The target is the phage tail assembly chaperone protein TAC, and the binder is an antibody Fv with a heavy and a light chain.

Target: MQILKISIPELDKKPFQVPTSNKNVKEMYRYQLAVATLTNNITDENYAEQSLKLMDTSFDYLKDVLKLTDKQIKIIDEEMDLDGMQKIINKVSARLMGMSEEEADSLDSEETEAGE

Starting antibody, the first template: VH: EVQLQESGPSLVKPSQTLSLTCSVTGDSITNGFWSWIRKFPGNKLEYMGYIDYEGDTGYHPSLKSRISITRDTSKNQYYLQLNSVTTEDTATYYCASILRQVWGAGTTVTVSS VL: DIVLTQSPATLSVTPGDSVSLSCRASQSVNVWLHWYQQKSHESPRLLIKYAKFLESGIPSRFSGSGSGTDFTLSINSVETEDFGMYFCQQILLILPTFGGGTKLEIK

Folding the sequences together gives this model.
Amino acid sequence: MQILKISIPELDKKPFQVPTSNKNVKEMYRYQLAVATLTNNITDENYAEQSLKLMDTSFDYLKDVLKLTDKQIKIIDEEMDLDGMQKIINKVSARLMGMSEEEADSLDSEETEAGE
Amino acid sequence: EVQLQESGPSLVKPSQTLSLTCSVTGDSITNGFWSWIRKFPGNKLEYMGYIDYEGDTGYHPSLKSRISITRDTSKNQYYLQLNSVTTEDTATYYCASILRQVWGAGTTVTVSS
Amino acid sequence: DIVLTQSPATLSVTPGDSVSLSCRASQSVNVWLHWYQQKSHESPRLLIKYAKFLESGIPSRFSGSGSGTDFTLSINSVETEDFGMYFCQQILLILPTFGGGTKLEIK
């Protein structure tokens, strides 16, 4: 079982240690299914409720996989916007799916030609 | 290095059960999701299903009533059983791990009288 | 289930042509989409991972773009070895389904 080292300097100077355990891979898929389900159910009438559920689900995913401390949770909640949180989610998921650290860090770059 | 190899019969009669074995080397099958995928003569790919380290399975909805994926962790093998086959099940069958991007060489199974 | 629709079903080209292959998802798959090449009598070969990242060992004439529901595989200056089947695969969900495929053939 590989243990990923995932650098998120906004949360910790040291990389997070994330095993590629089936538990973590299942958590990633549970998260992705939940987001797809909530997104498909969004209407003008329930937009606020569904958006809060998406945010709660996103927090739960990161807490479970990264084993966040209360201090780190507070950083995400009070010092980041949604784009910052989404970048962390994308990096964690990409790493669990098998992307290298460098590939995962480039997910948010402007559209360019694929790889080398 | 993880390697996958399919084995089983090349000919199965209609209404019988197709049984295939995937032998995994280079890692334990308890460390991930292992899949069966098939390619039909018209070059269409179908993801048939998976088995994970806990023995939980997921199957393509069109196959749920007739498919079974099982494993033997002591042999480091996982298995496909497809019941009540018809000529439409004629295909090349692959074992694979999508997360690791490894595929077996494939085994062609013909369903014919 | 997420349905992936690939178009065209068949694309006939001369070596040296540049082509684009389309994959459309029935709902957003974000960037969780792979592209595969499959030549006759071979296992599928991963070309593009996560919509836009070229797999190691794949020639740079291949590129991928898109996110959400619309994805494109591009081949700049097709070579004779590129003829065969191309599949997209969504890897968003635990059952990672394939598109119906595009056949790239010599004109």

Every structure and every outcome below is a prediction model's view of the interface, not something measured in a lab.

## Heavy G32->Q + light L93->I

What happens when a glycine in CDR-H1 gains a long polar side chain while a leucine in CDR-L3 becomes isoleucine? Predicted affinity decreases sharply, and the template stays as it is. Residues are counted sequentially along each chain. In the template, heavy G32 lightly touches the target's N22, and light L93 packs against the target's L33. With both mutations in place, the model no longer settles on a placement, so the new contacts can't be read. Isoleucine is about as greasy as leucine, so a loss of hydrophobicity is an unlikely cause, but the pair can't be separated.

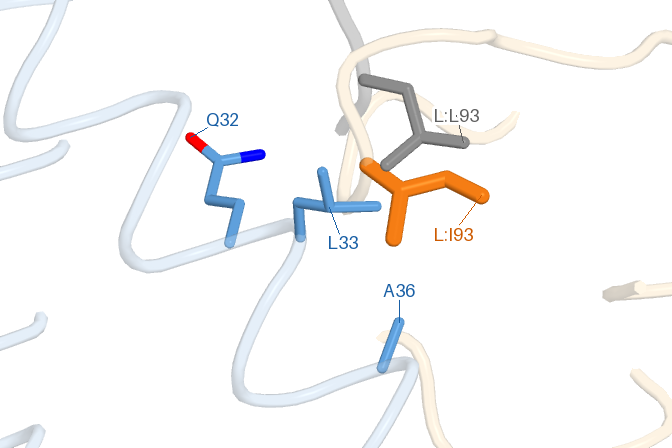
Light L93->I near target residues Q32, L33 and A36, with the old side chain in gray, the new one in orange and the target in blue. These views use one predicted model apiece and draw its polar contacts as dashes; the description keeps to bonds found in a majority of the models.

## Heavy G32->M + heavy L99->E

Would a greasy side chain suit heavy position 32 better, if CDR-H3 takes on a negative charge at the same time? This mutant shows a predicted loss too, though a less severe one, and neither mutation is kept. Heavy L99 starts with only light contact to the target's V25, Y29 and M97. Placing an acid beside such largely nonpolar neighbors may be unfavorable, but heavy G32 changes as well, and the mutant's pose is too uncertain to show which matters.

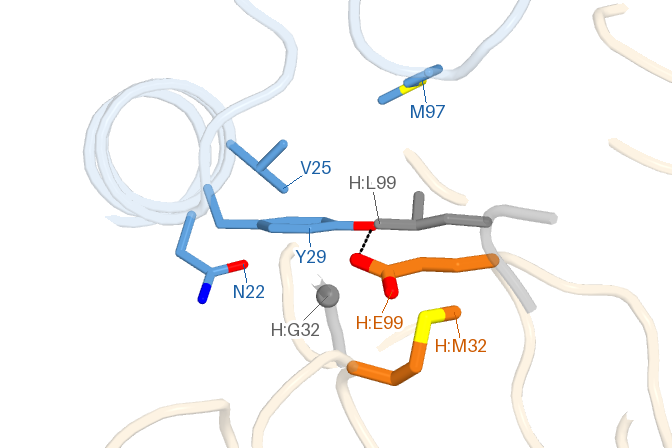
Heavy L99->E and heavy G32->M near target residues N22, V25, Y29 and M97.

## Heavy F33->N + light L93->I

Can CDR-H1 give up an aromatic ring for a small polar side chain, with isoleucine again at light 93? Predicted affinity falls steeply, and the template is unchanged. Heavy F33 packs on the target's V25 and on K26. Asparagine is smaller and more polar, so it probably offers V25 less hydrophobic cover. Light L93->I is present here as well, so the loss can't be assigned to heavy F33 alone, and the model gives no dependable pose for the mutant.

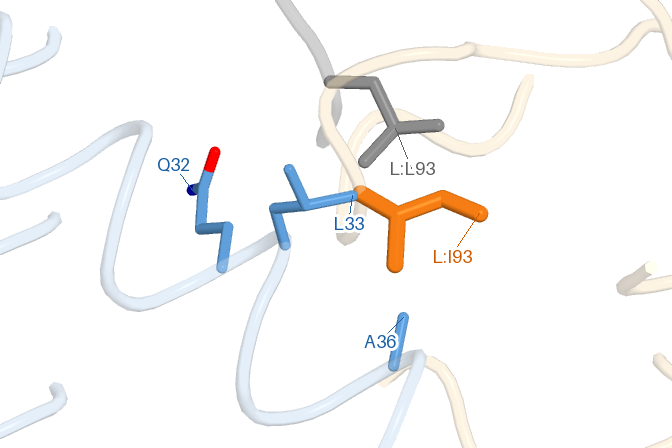
Light L93->I near target residues Q32, L33 and A36.

## Light L93->W

If light L93 rests on the target's L33, does a much larger aromatic side chain there cover more? This single mutation brings a large predicted loss, so leucine remains in the template. Because nothing else changes, the result belongs to this position. Tryptophan is hydrophobic too, so its bulk is the likelier problem: the space beside L33 may not accommodate it. That remains an inference, since the mutant's own placement is unclear.

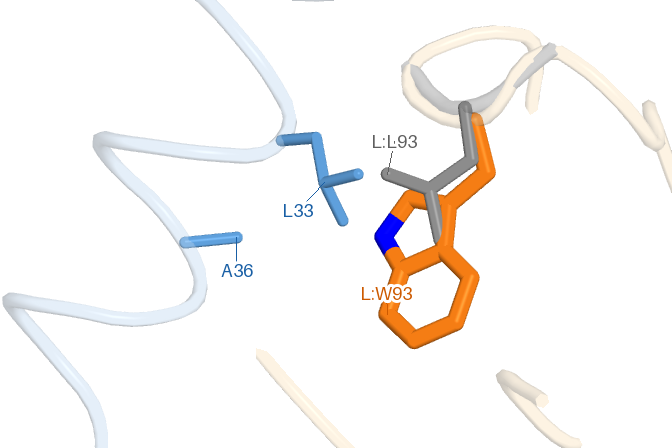
Light L93->W laid onto the earlier design's pose, near target residues L33 and A36.

## Heavy D56->W

The target's K26 is held by three acids of CDR-H2: heavy D52, E54 and D56. Can one of them become tryptophan? Predicted affinity drops heavily, and heavy D56 stays. The aspartate forms a salt bridge with K26, and tryptophan carries no charge to replace it. Losing that attraction is a reasonable explanation, even with two acids remaining, although the mutant's interface isn't predicted with confidence.

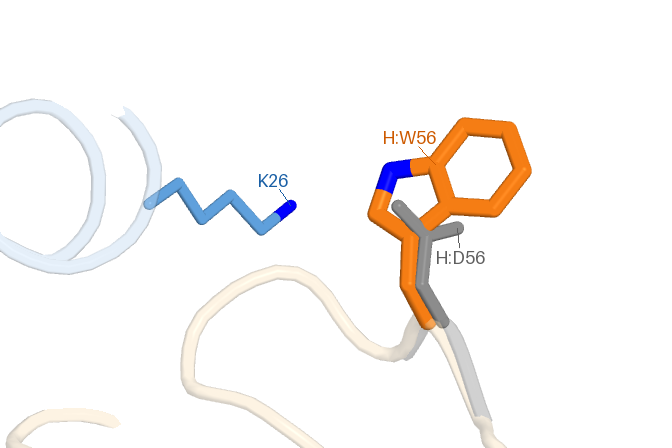
Heavy D56->W laid onto the earlier design's pose, near target residue K26.

## Light F53->L + light L92->V

What if two hydrophobic side chains of the light chain are simply made smaller? There is a predicted loss, and both original residues are retained. Light F53, in CDR-L2, packs across the target's M99, E103, S106 and L107. Light L92, in CDR-L3, packs on Q32 and also reaches it with a backbone hydrogen bond. Both replacements stay nonpolar but have less surface to offer, which may weaken the packing. Which of the two costs more is left open.

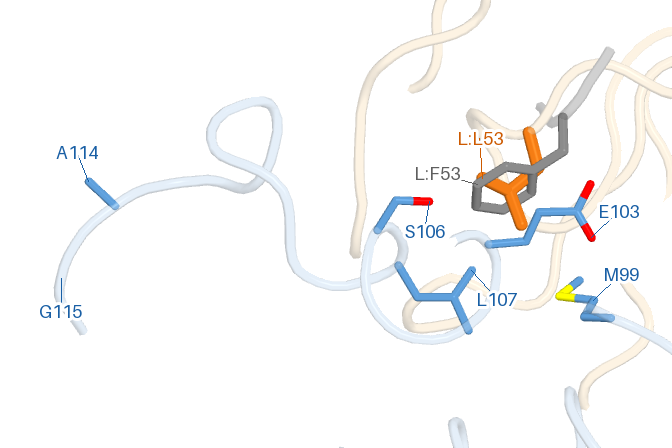
Light F53->L near target residues M99, E103, S106, L107, A114 and G115.

## Heavy L99->R

CDR-H3 only grazes the target through heavy L99. What does a long, positively charged side chain do there? Predicted affinity increases, and heavy R99 enters the template. Yet its own contacts hardly account for this: it still touches V25 and Y29 only lightly, and the contact with M97 disappears. Elsewhere, heavy Y53 now packs on K26 and light V31 on L107, while light F53 no longer packs on S106. These small shifts accompany the gain without clearly explaining it.

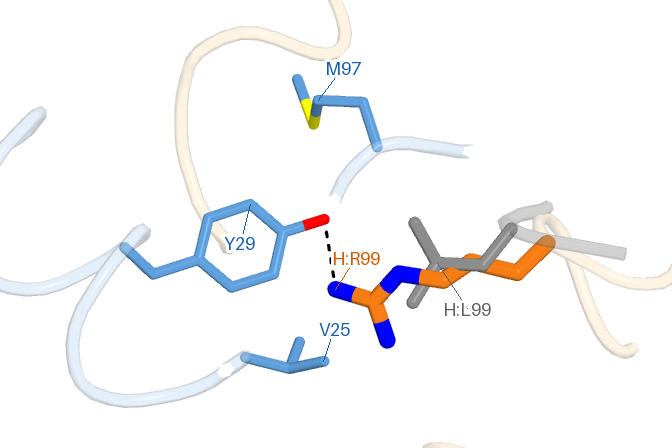
Heavy L99->R near target residues V25, Y29 and M97.

## Light V31->A + light F53->R

The target's E103 lies beside light F53. Would an arginine there, paired with a smaller residue at light 31, make good use of that acid? The salt bridge to E103 does form in the model, yet predicted affinity decreases markedly, and the template keeps light V31 and F53. Arginine loses the packing on M99, and alanine only brushes L107 where valine packed on it. A new charge pairing apparently doesn't make up for the lost hydrophobic contact, though the two mutations share the blame.

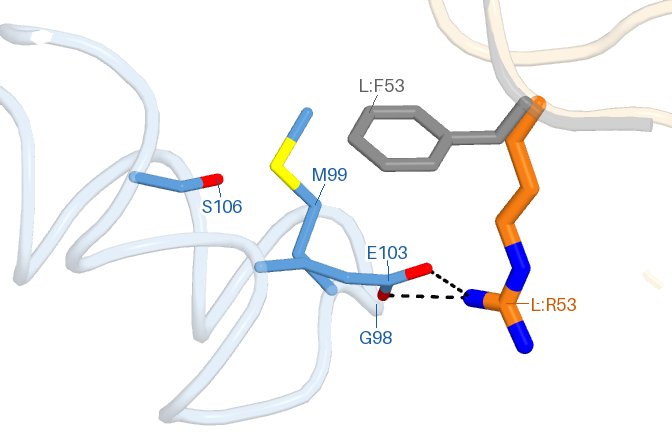
Light F53->R near target residues G98, M99, E103 and S106.

## Light N30->F

Light N30, in CDR-L1, has only faint contact with the target's N90. Is a large aromatic side chain more useful there? A predicted gain follows, and light F30 joins heavy R99 in the template. The phenylalanine packs on both N90 and L107. As the only mutation made, it can take the credit, and the added hydrophobic surface against L107 is a likely reason.

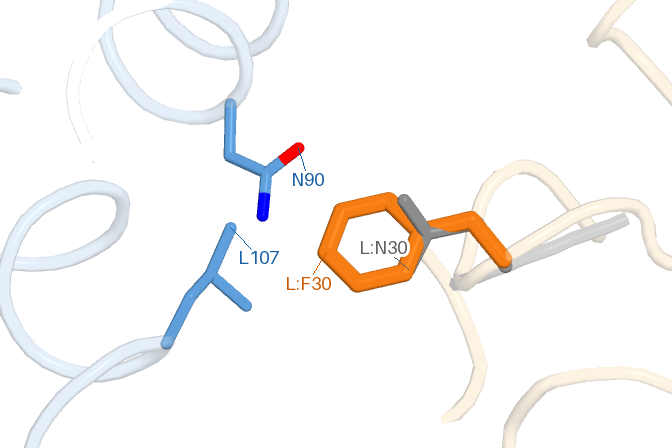
Light N30->F near target residues N90 and L107.

## Light F53->Y

Light F53 packs on M99 and E103. Does adding a hydroxyl group to the same ring improve it? Predicted affinity barely moves, so phenylalanine stays. Tyrosine keeps both packing contacts and adds side-chain hydrogen bonds to S106 and to the backbone of E103. More contacts are drawn, but no clear benefit comes with them; the cost of taking a polar group out of water may offset what it gains.

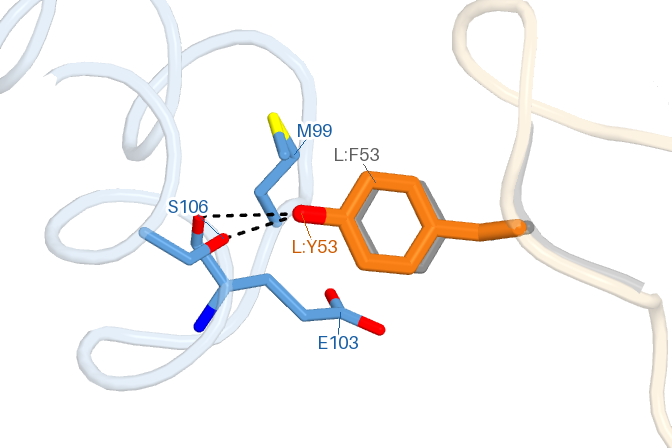
Light F53->Y near target residues M99, E103 and S106.

## Heavy Y53->P + heavy R99->Y

How much do the heavy chain's tyrosine at 53 and its newer arginine at 99 matter, if both are replaced together? Predicted affinity plunges, and both remain in the template. Proline still packs on N22 but loses K26. Tyrosine at 99 has no steady contact, whereas the arginine's side chain had been hydrogen bonding to the backbone of L96. New light-chain contacts, from K52 to the backbone of S106 and from I91 to M97, don't rescue the mutant. Losing contacts at both sites fits the result, but their shares are unknown.

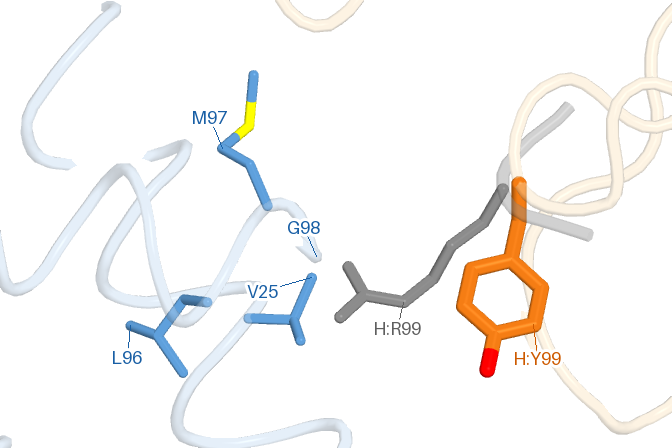
Heavy R99->Y near target residues V25, L96, M97 and G98.

## Light Y50->W + light L92->F

Can the light chain carry larger aromatic rings at 50, in CDR-L2, and at 92, in CDR-L3? Together they raise predicted affinity, and both are carried forward. Light W50 gives up the tyrosine's hydrogen bond to the backbone of M97 but packs on G98 as well as M99. Light F92 keeps the packing on Q32 and the backbone hydrogen bond to it. Light W32 also gains a hydrogen bond to Q32. Extra aromatic surface may outweigh the lost bond, though the pair can't be divided.

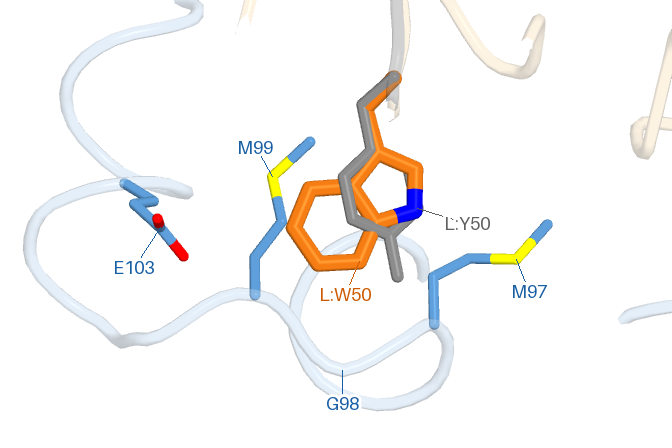
Light Y50->W near target residues M97, G98, M99 and E103.

## Heavy Y53->F + light P96->A

Does heavy Y53 need its hydroxyl, and does light P96, which has no steady contact with the target, need to be proline? This mutant earns a predicted gain and becomes the new template. Heavy F53 still packs on N22 and K26, and light A96 touches the target no more than proline did. Heavy F33 now packs on Y29 too, while light W32 loses its hydrogen bond to Q32. The direct contacts don't reveal which mutation helps.

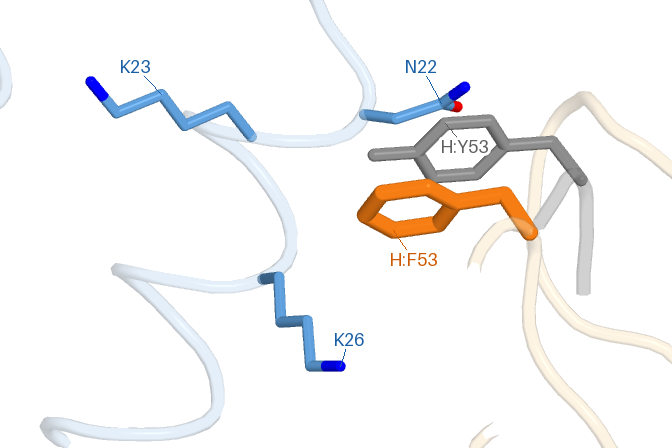
Heavy Y53->F near target residues N22, K23 and K26.

## Heavy D56->Y + light F30->W

Could an aromatic residue replace heavy D56 after all, now alongside a larger ring at light 30? Predicted affinity decreases, and neither mutation is adopted. Heavy Y56 merely touches K26 where the aspartate had a salt bridge, while light W30 packs on the same N90 and L107 as before. Other contacts appear, with light W32 bonding to Q32 and light F53 packing on L107, but they don't prevent the loss. The missing charge pairing is a plausible cause, not an isolated one.

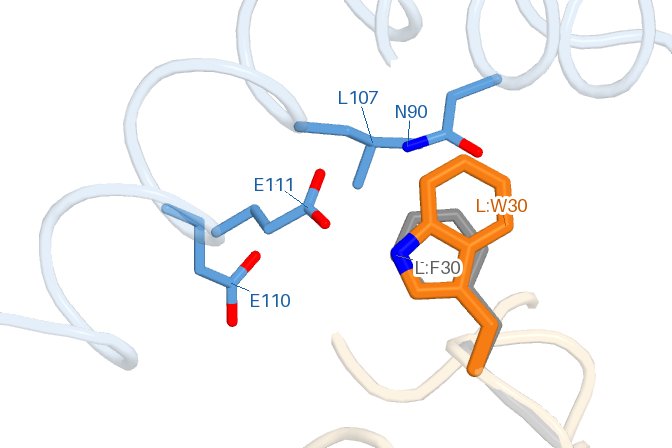
Light F30->W near target residues N90, L107, E110 and E111.

## Heavy F53->Y

What if heavy 53 simply gets its hydroxyl back? Predicted affinity stays about level, so the template keeps phenylalanine. Tyrosine packs on N22 and K26 just as phenylalanine does, and adds a side-chain hydrogen bond to the backbone of N22. As with the same swap at light 53, an extra polar contact brings no evident advantage.

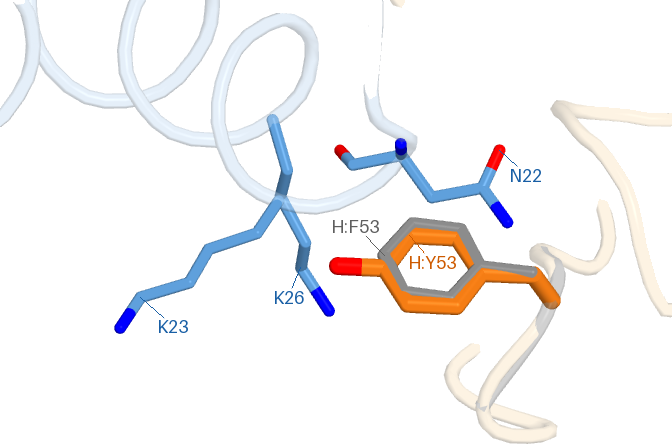
Heavy F53->Y near target residues N22, K23 and K26.

## What this target wants from a binder

The best design is therefore the template carrying heavy Y53->F and L99->R with light N30->F, Y50->W, L92->F and P96->A. Its predicted affinity is far above that of the starting antibody.

Final antibody: VH: EVQLQESGPSLVKPSQTLSLTCSVTGDSITNGFWSWIRKFPGNKLEYMGYIDFEGDTGYHPSLKSRISITRDTSKNQYYLQLNSVTTEDTATYYCASIRRQVWGAGTTVTVSS VL: DIVLTQSPATLSVTPGDSVSLSCRASQSVFVWLHWYQQKSHESPRLLIKWAKFLESGIPSRFSGSGSGTDFTLSINSVETEDFGMYFCQQIFLILATFGGGTKLEIK

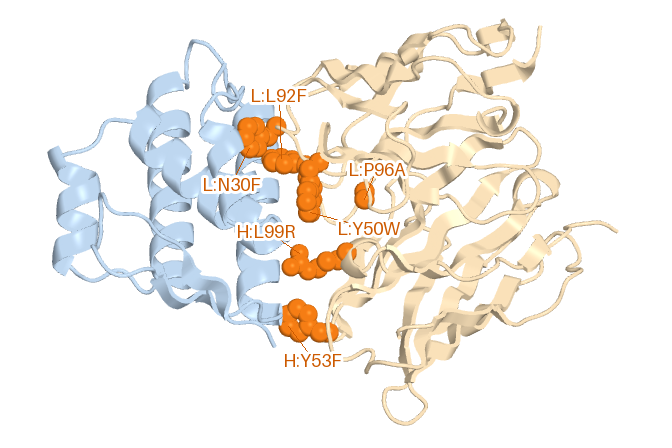
The whole final complex, with the target in pale blue, the binder in pale orange and the side chains that differ from the start as orange spheres.

The predictions favor keeping acids around the target's K26. Heavy D52, E54 and D56 all pair with it, and both aromatic replacements at 56 accompany losses, one of them as a lone mutation. Beside them, heavy 53 suits an aromatic ring, with tyrosine and phenylalanine nearly equal; proline looks poor, though it was tried only alongside another mutation. Arginine is the best residue seen at heavy 99, for reasons the contacts only partly show.

On the light chain, the predictions favor broad hydrophobic side chains along N90, M99 and L107. Phenylalanine at 30 has the clearest support. Tryptophan at 50 and phenylalanine at 92 look good as a pair. Light 53 accepts phenylalanine or tyrosine, while leucine and arginine there appear only in mutants that lose.

Bigger isn't always better: light L93, against L33, does badly as tryptophan, and isoleucine there features only in losing pairs. Heavy G32 is also best left alone, and heavy F33 best kept aromatic, though both lessons rest on combined mutations. Above all, the predictions advise against trading hydrophobic cover for a new charge, or K26's acids for more rings.